The target is the lactose-specific EIIA component of the PTS sugar uptake system, from Bacillota. Its site is a helical surface where hydrophobic side chains lie among charged ones, many of them acidic.

Target sequence: MESHEKTAFEIIAAAGDSFSLLIEAMKWAREGDFEKAEFKVKEADEILIKAHRLQTEIIVSETRGEKLEFSALLVHAQDHLMNAMLAKPFVLEIINLYKRLAQERGGK

The binder is a nanobody (VHH), starting from: DVQLVESGGGLVQAGGSLRLSCAASGFLLSDYTNYWGRQAPGKGREWVSGITASGRYTAYASSVKGRFTISRDNAKNTLYLQMNNLKPEDTALYYCAREDRFGGIISTYWGQGTQVTVSS

Residues are numbered sequentially along each chain, not by an antibody scheme. None of these binders was made or tested, so all structures and binding effects are predictions. Each design is compared with the parent, meaning the best design so far.

Would F102Y, in the binder's CDR3, be a gain or a loss for binding? Neither, by prediction. Both rings rest against the target's Ala13, and both residues hydrogen-bond through the backbone to its Asp17. The added hydroxyl finds no evident partner, and Phe102 stays.

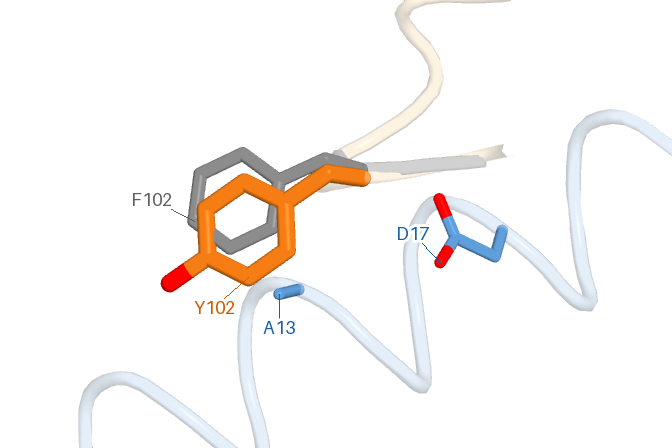
F102Y beside target Ala13 and Asp17, with the old side chain gray, the new one orange and target residues blue. Only one of the repeated predictions is pictured each time, with dashes for its possible hydrogen bonds; the text goes by what most predictions agree on, which may be fewer bonds.

Does Y57D, in CDR2, outperform the parent? No, it is predicted to bind far worse. Tyr57 lies against the target's Lys42, whereas the aspartate design cannot be placed reliably. An acid near a lysine may look attractive, but a broad ring probably suits the lysine's long hydrocarbon stem better.

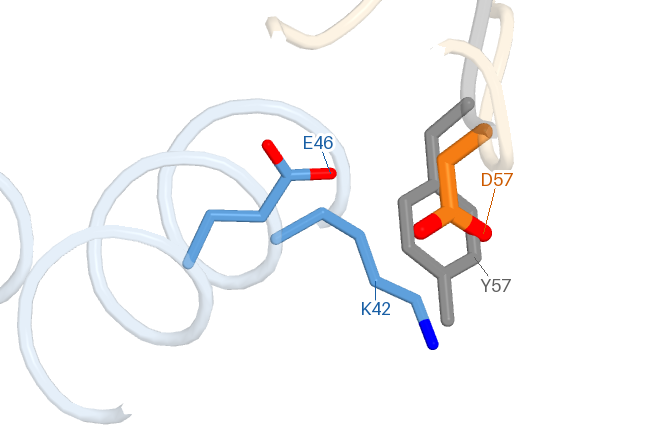
Y57D with target Lys42 and Glu46.

Would T52S, also in CDR2, hurt the binder's grip? Yes, the predicted grip weakens greatly. Thr52 nestles against target Phe39, Glu43 and Glu46 and hydrogen-bonds to Glu46; with serine, the binding arrangement is uncertain. Serine keeps the hydroxyl but lacks the methyl group, which suggests that nonpolar bulk matters here.

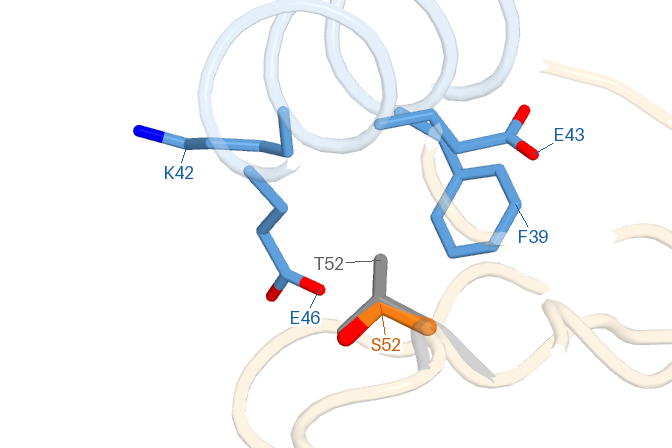
T52S laid onto the parent's pose, with target Phe39, Lys42, Glu43 and Glu46.

True or false: the CDR2 mutation R56E makes binding less tight? False; computed binding is roughly equal. Arg56 only grazes the target's Glu46, and glutamate puts a like charge near it at little apparent cost. This position seems peripheral, and the parent keeps its arginine.

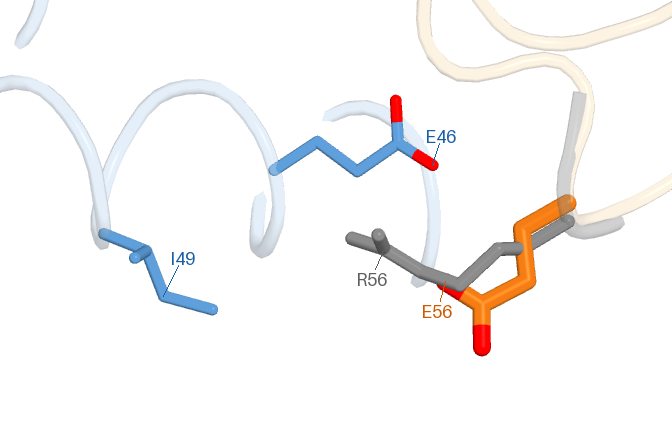
R56E near target Glu46 and Ile49.

What do G50R and S54T, together in CDR2, do to binding? They sharply reduce it in the prediction. In the parent, Gly50 brushes target Phe39, while Ser54 hydrogen-bonds to target Glu46 through both backbone and side chain. The new design has no dependable fit. Arginine may crowd the space that glycine leaves, but neither mutation is assessed alone.

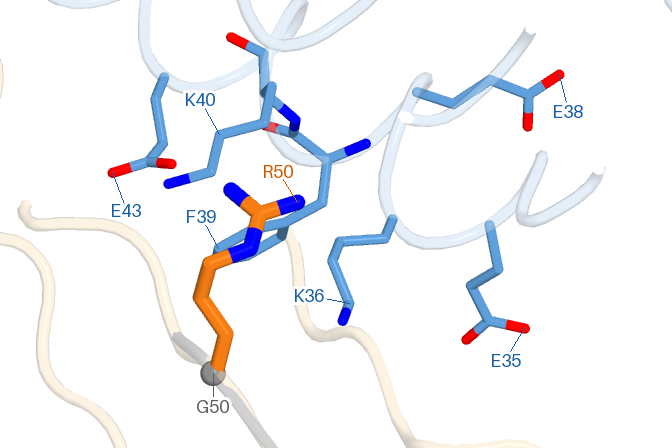
G50R laid onto the parent's pose, amid target residues including Glu35, Phe39 and Glu43.

Would R101F, in CDR3, bind less well than the parent? No, it is predicted to bind better. Arg101 contacts target Asp17 and Leu21, hydrogen-bonds to Ser20 and forms a salt bridge with Glu24, but sits near the target's positive Lys40. Phenylalanine gives up the polar bonds, keeps the packing and reaches target Ile47.

Elsewhere, binder Tyr35 gains a hydrogen bond to Lys40 and binder Ile106 settles against Ser20 and Leu21, while backbone bonds from binder Tyr60 to target Glu35 and binder Gly103 to Asp17 disappear. Added packing and less repulsion may outweigh the losses. This design becomes the parent.

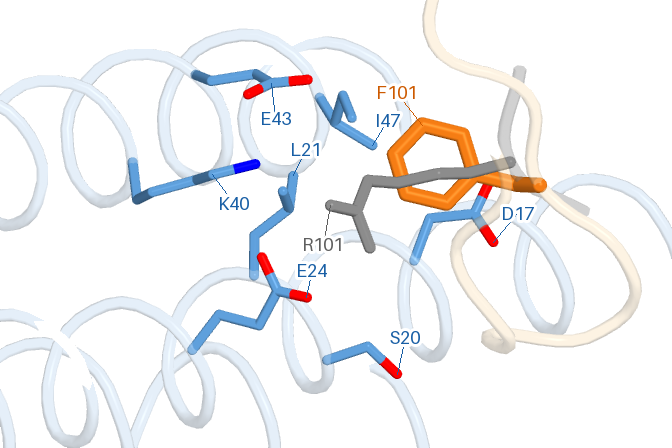
R101F among target Asp17, Ser20, Leu21, Glu24, Lys40, Glu43 and Ile47.

Would pairing G50S in CDR2 with G103Y in CDR3 be a gain or a loss? A large predicted loss. Gly50 scarcely meets target Phe39, Gly103 has no consistent partner, and the new design finds no convincing placement. These contacts do not explain the drop or reveal which mutation causes it.

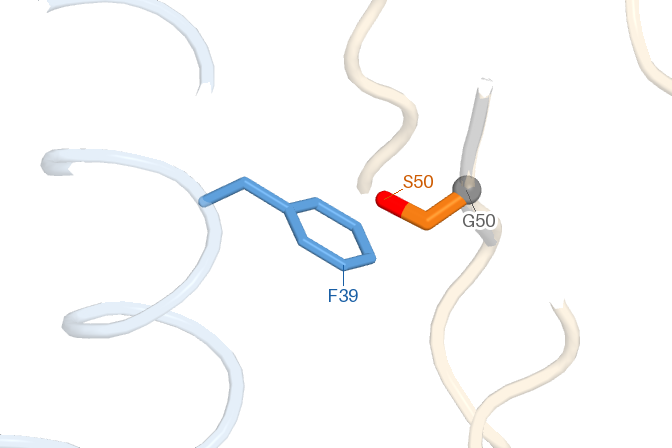
G50S laid onto the parent's pose beside target Phe39.

Is it fair to say that A53Y, in CDR2, outperforms the parent? No, predicted performance is on par. Alanine makes only glancing contact with target Glu46, while tyrosine leans on it and hydrogen-bonds to its backbone. However, binder Ser54 loses its backbone bond to that residue, perhaps cancelling the benefit. Ala53 stays.

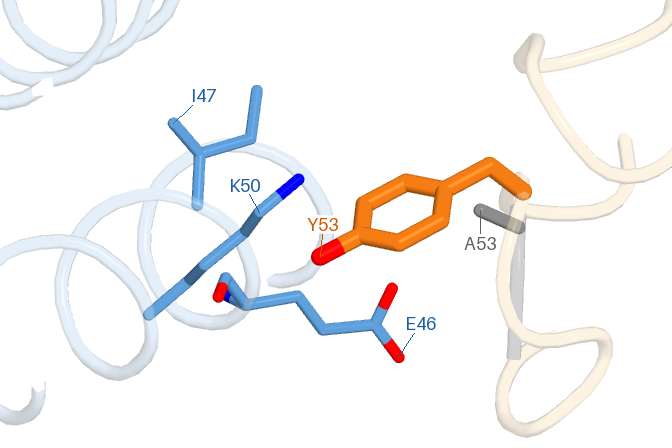
A53Y with target Glu46, Ile47 and Lys50.

Would Y35W in CDR1, with T58N in CDR2, hurt the grip? Yes, modelled binding is much weaker. Tyr35 touches target Phe39 and hydrogen-bonds to Lys40, while Thr58 hardly reaches Phe39. The new contacts are uncertain. Tryptophan is bulkier and lacks tyrosine's hydroxyl, a plausible cause, although T58N could contribute.

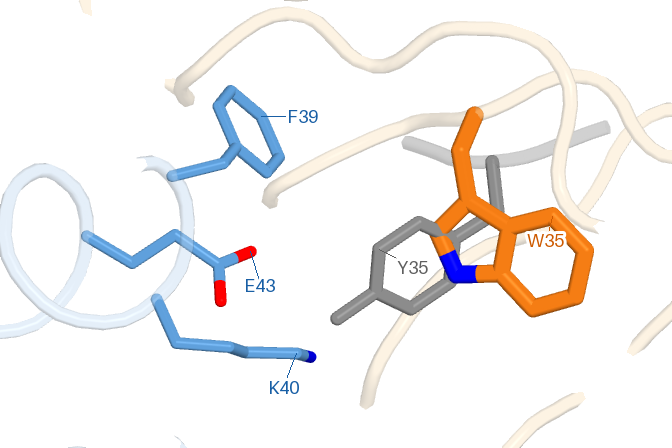
Y35W with target Phe39, Lys40 and Glu43.

True or false: T52N, in CDR2, binds less tightly than the parent? True, by a wide predicted margin. Threonine's fit against target Phe39, Glu43 and Glu46 gives way to an unresolved arrangement. Asparagine can form hydrogen bonds too, so that ability alone seems insufficient beside the target's aromatic ring.

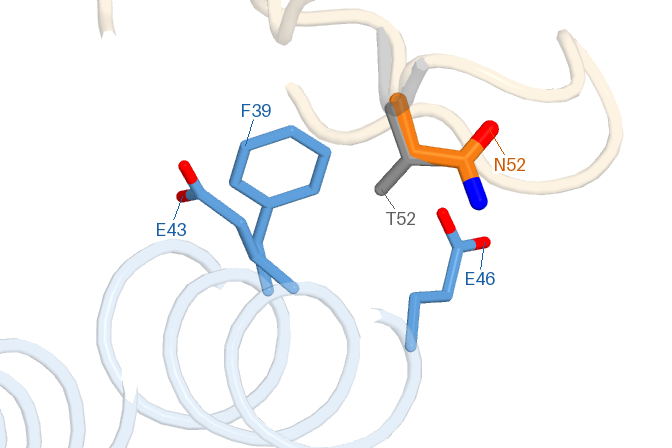
T52N laid onto the parent's pose, with target Phe39, Glu43 and Glu46.

What is the consequence of G103F, in CDR3? Enhanced binding, as computed. Where glycine has no steady contact, phenylalanine lies on target Ile12 and Ala13, and binder Tyr60 regains its backbone bond to target Glu35. Covering this hydrophobic patch probably supplies the gain, and the mutation is carried forward. It also casts suspicion on G50S in the earlier pairing with G103Y, though tyrosine need not behave like phenylalanine.

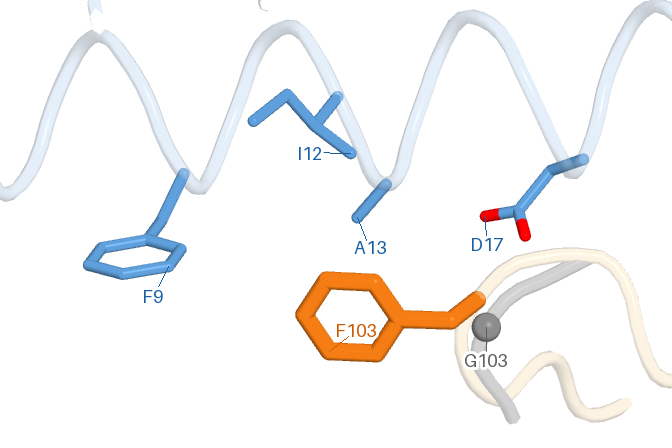
G103F with target Phe9, Ile12, Ala13 and Asp17.

Would F103R, at the same position, bind less well than this new parent? Yes, it is expected to bind far less well. The ring that covers target Ile12 and Ala13 is gone, and no trustworthy pose emerges. A charged group likely suits that patch poorly, even with the target's Asp17 nearby.

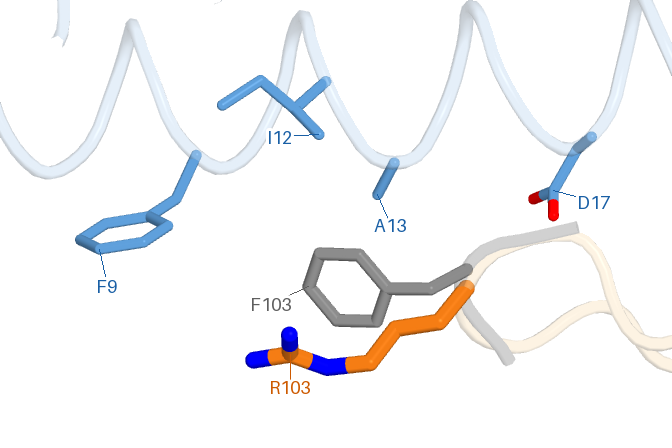
F103R with target Phe9, Ile12, Ala13 and Asp17.

Would Y35W in CDR1 plus T52H in CDR2 be a gain or a loss? A heavy loss in predicted binding. The pair replaces both the hydroxyl that bonds to target Lys40 and the threonine seated against target Phe39, Glu43 and Glu46, leaving the complex poorly defined. Both designs containing Trp35 fare badly, but neither isolates it.

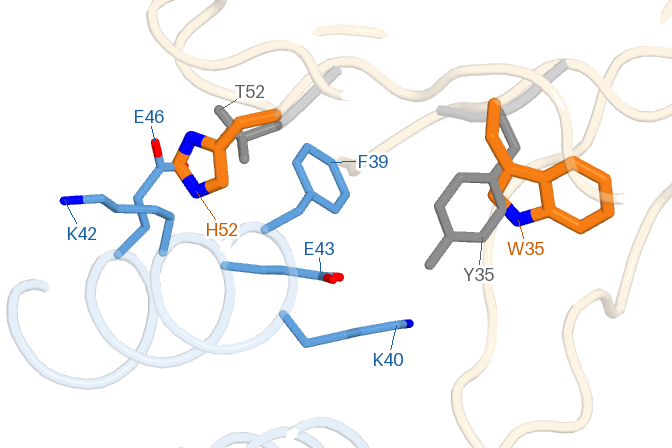
T52H and Y35W laid onto the parent's pose, with target Phe39, Lys40, Lys42, Glu43 and Glu46.

Does E99R, in CDR3, outperform the parent? No, its computed binding falls far short. Glu99 forms a salt bridge with target Lys40 while lying near the target's acidic Glu24 and Glu43. Arginine reverses this, bridging to both acids but facing Lys40 with a like charge. Packing is also lost between binder Thr52 and Glu43, and between binder Ile106 and Glu24. The lysine pairing and surrounding fit may be worth more than the new salt bridges.

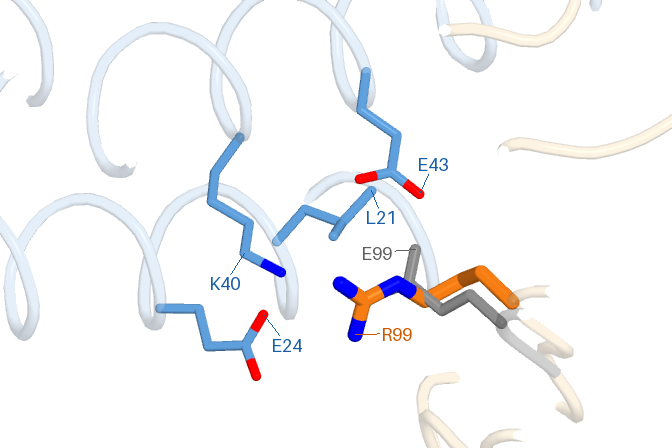
E99R among target Leu21, Glu24, Lys40 and Glu43.

Would E99H and G104L, both in CDR3, hurt the grip? Yes, severely, according to the prediction. The parent pairs Glu99 with target Lys40 and bonds the Gly104 backbone to target Asp17 and Ser20; the new design cannot be positioned with confidence. Histidine removes the negative charge, and leucine may obstruct the backbone's close approach. Either could be responsible.

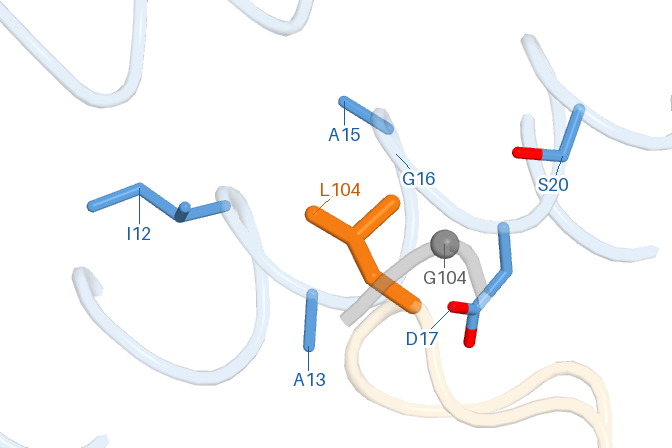
G104L laid onto the parent's pose, near target residues including Gly16, Asp17 and Ser20.

True or false: T52L in CDR2, combined with F101R in CDR3, binds less tightly than the parent? False; it is predicted to bind more tightly. Leucine gives up threonine's hydrogen bond to target Glu46 but keeps its packing partners and adds Lys42. Arg101 retains phenylalanine's contacts with target Asp17 and Ile47, loses Leu21, and forms salt bridges with Asp17 and Glu43, rather than with Glu24 as at the start.

Binder Tyr35 and Tyr57 gain packing against target Phe39, and binder Phe103 gains a backbone bond to Asp17. Meanwhile, binder Ser54 loses its backbone bond to Glu46, and binder Ala59 and Tyr60 let go of target Glu35. Leucine fits the idea that position 52 favors nonpolar bulk, but the credit belongs to the pair, and both are kept.

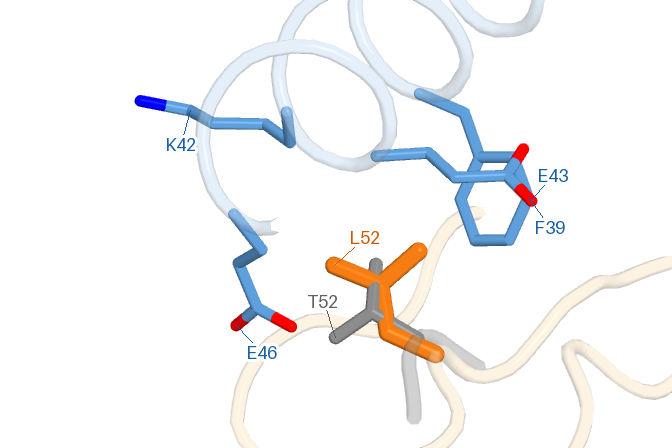
T52L with target Phe39, Lys42, Glu43 and Glu46.

This last design ranks best overall, with predicted binding far better than the start's. Because position 101 returns to arginine, it differs from the start only by T52L and G103F.

Final sequence: DVQLVESGGGLVQAGGSLRLSCAASGFLLSDYTNYWGRQAPGKGREWVSGILASGRYTAYASSVKGRFTISRDNAKNTLYLQMNNLKPEDTALYYCAREDRFFGIISTYWGQGTQVTVSS

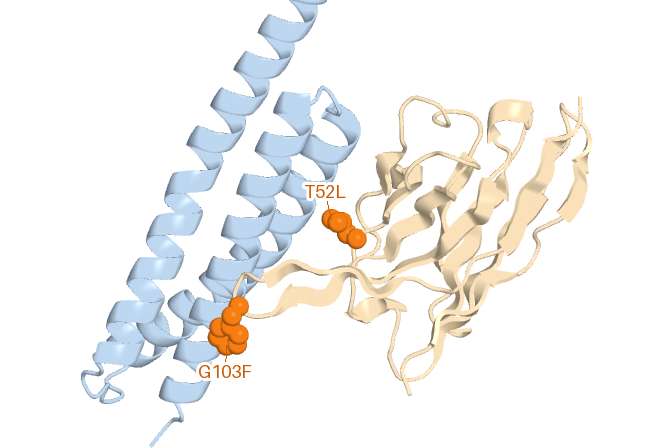
The whole final complex, with the target pale blue, the binder pale orange and the changed side chains, Leu52 and Phe103, as orange spheres.

For this target, the predictions favor a binder that covers two hydrophobic patches. Phenylalanine at 103 lies over target Phe9, Ile12 and Ala13. Leucine at 52, assessed only alongside Arg101, joins binder Thr33, Tyr35, Tyr57 and Ala59 around target Phe39.

They also favor well-placed polar partners: an acid at 99 and tyrosine at 35 for target Lys40, hydroxyls at 33 and 54 for target Glu43 and Glu46, and glycine at 104 with its backbone bonded to target Asp17 and Ser20. Binder position 101 can take phenylalanine or arginine, apparently depending on context, while the mutations tried at 53, 56 and 102 change little.

The predictions argue against serine or asparagine at 52, aspartate at 57, and arginine at 99 or 103, however inviting a nearby opposite charge looks. Enlarging Gly50, Gly104 or Tyr35 also appears risky, though that evidence comes only from paired mutations.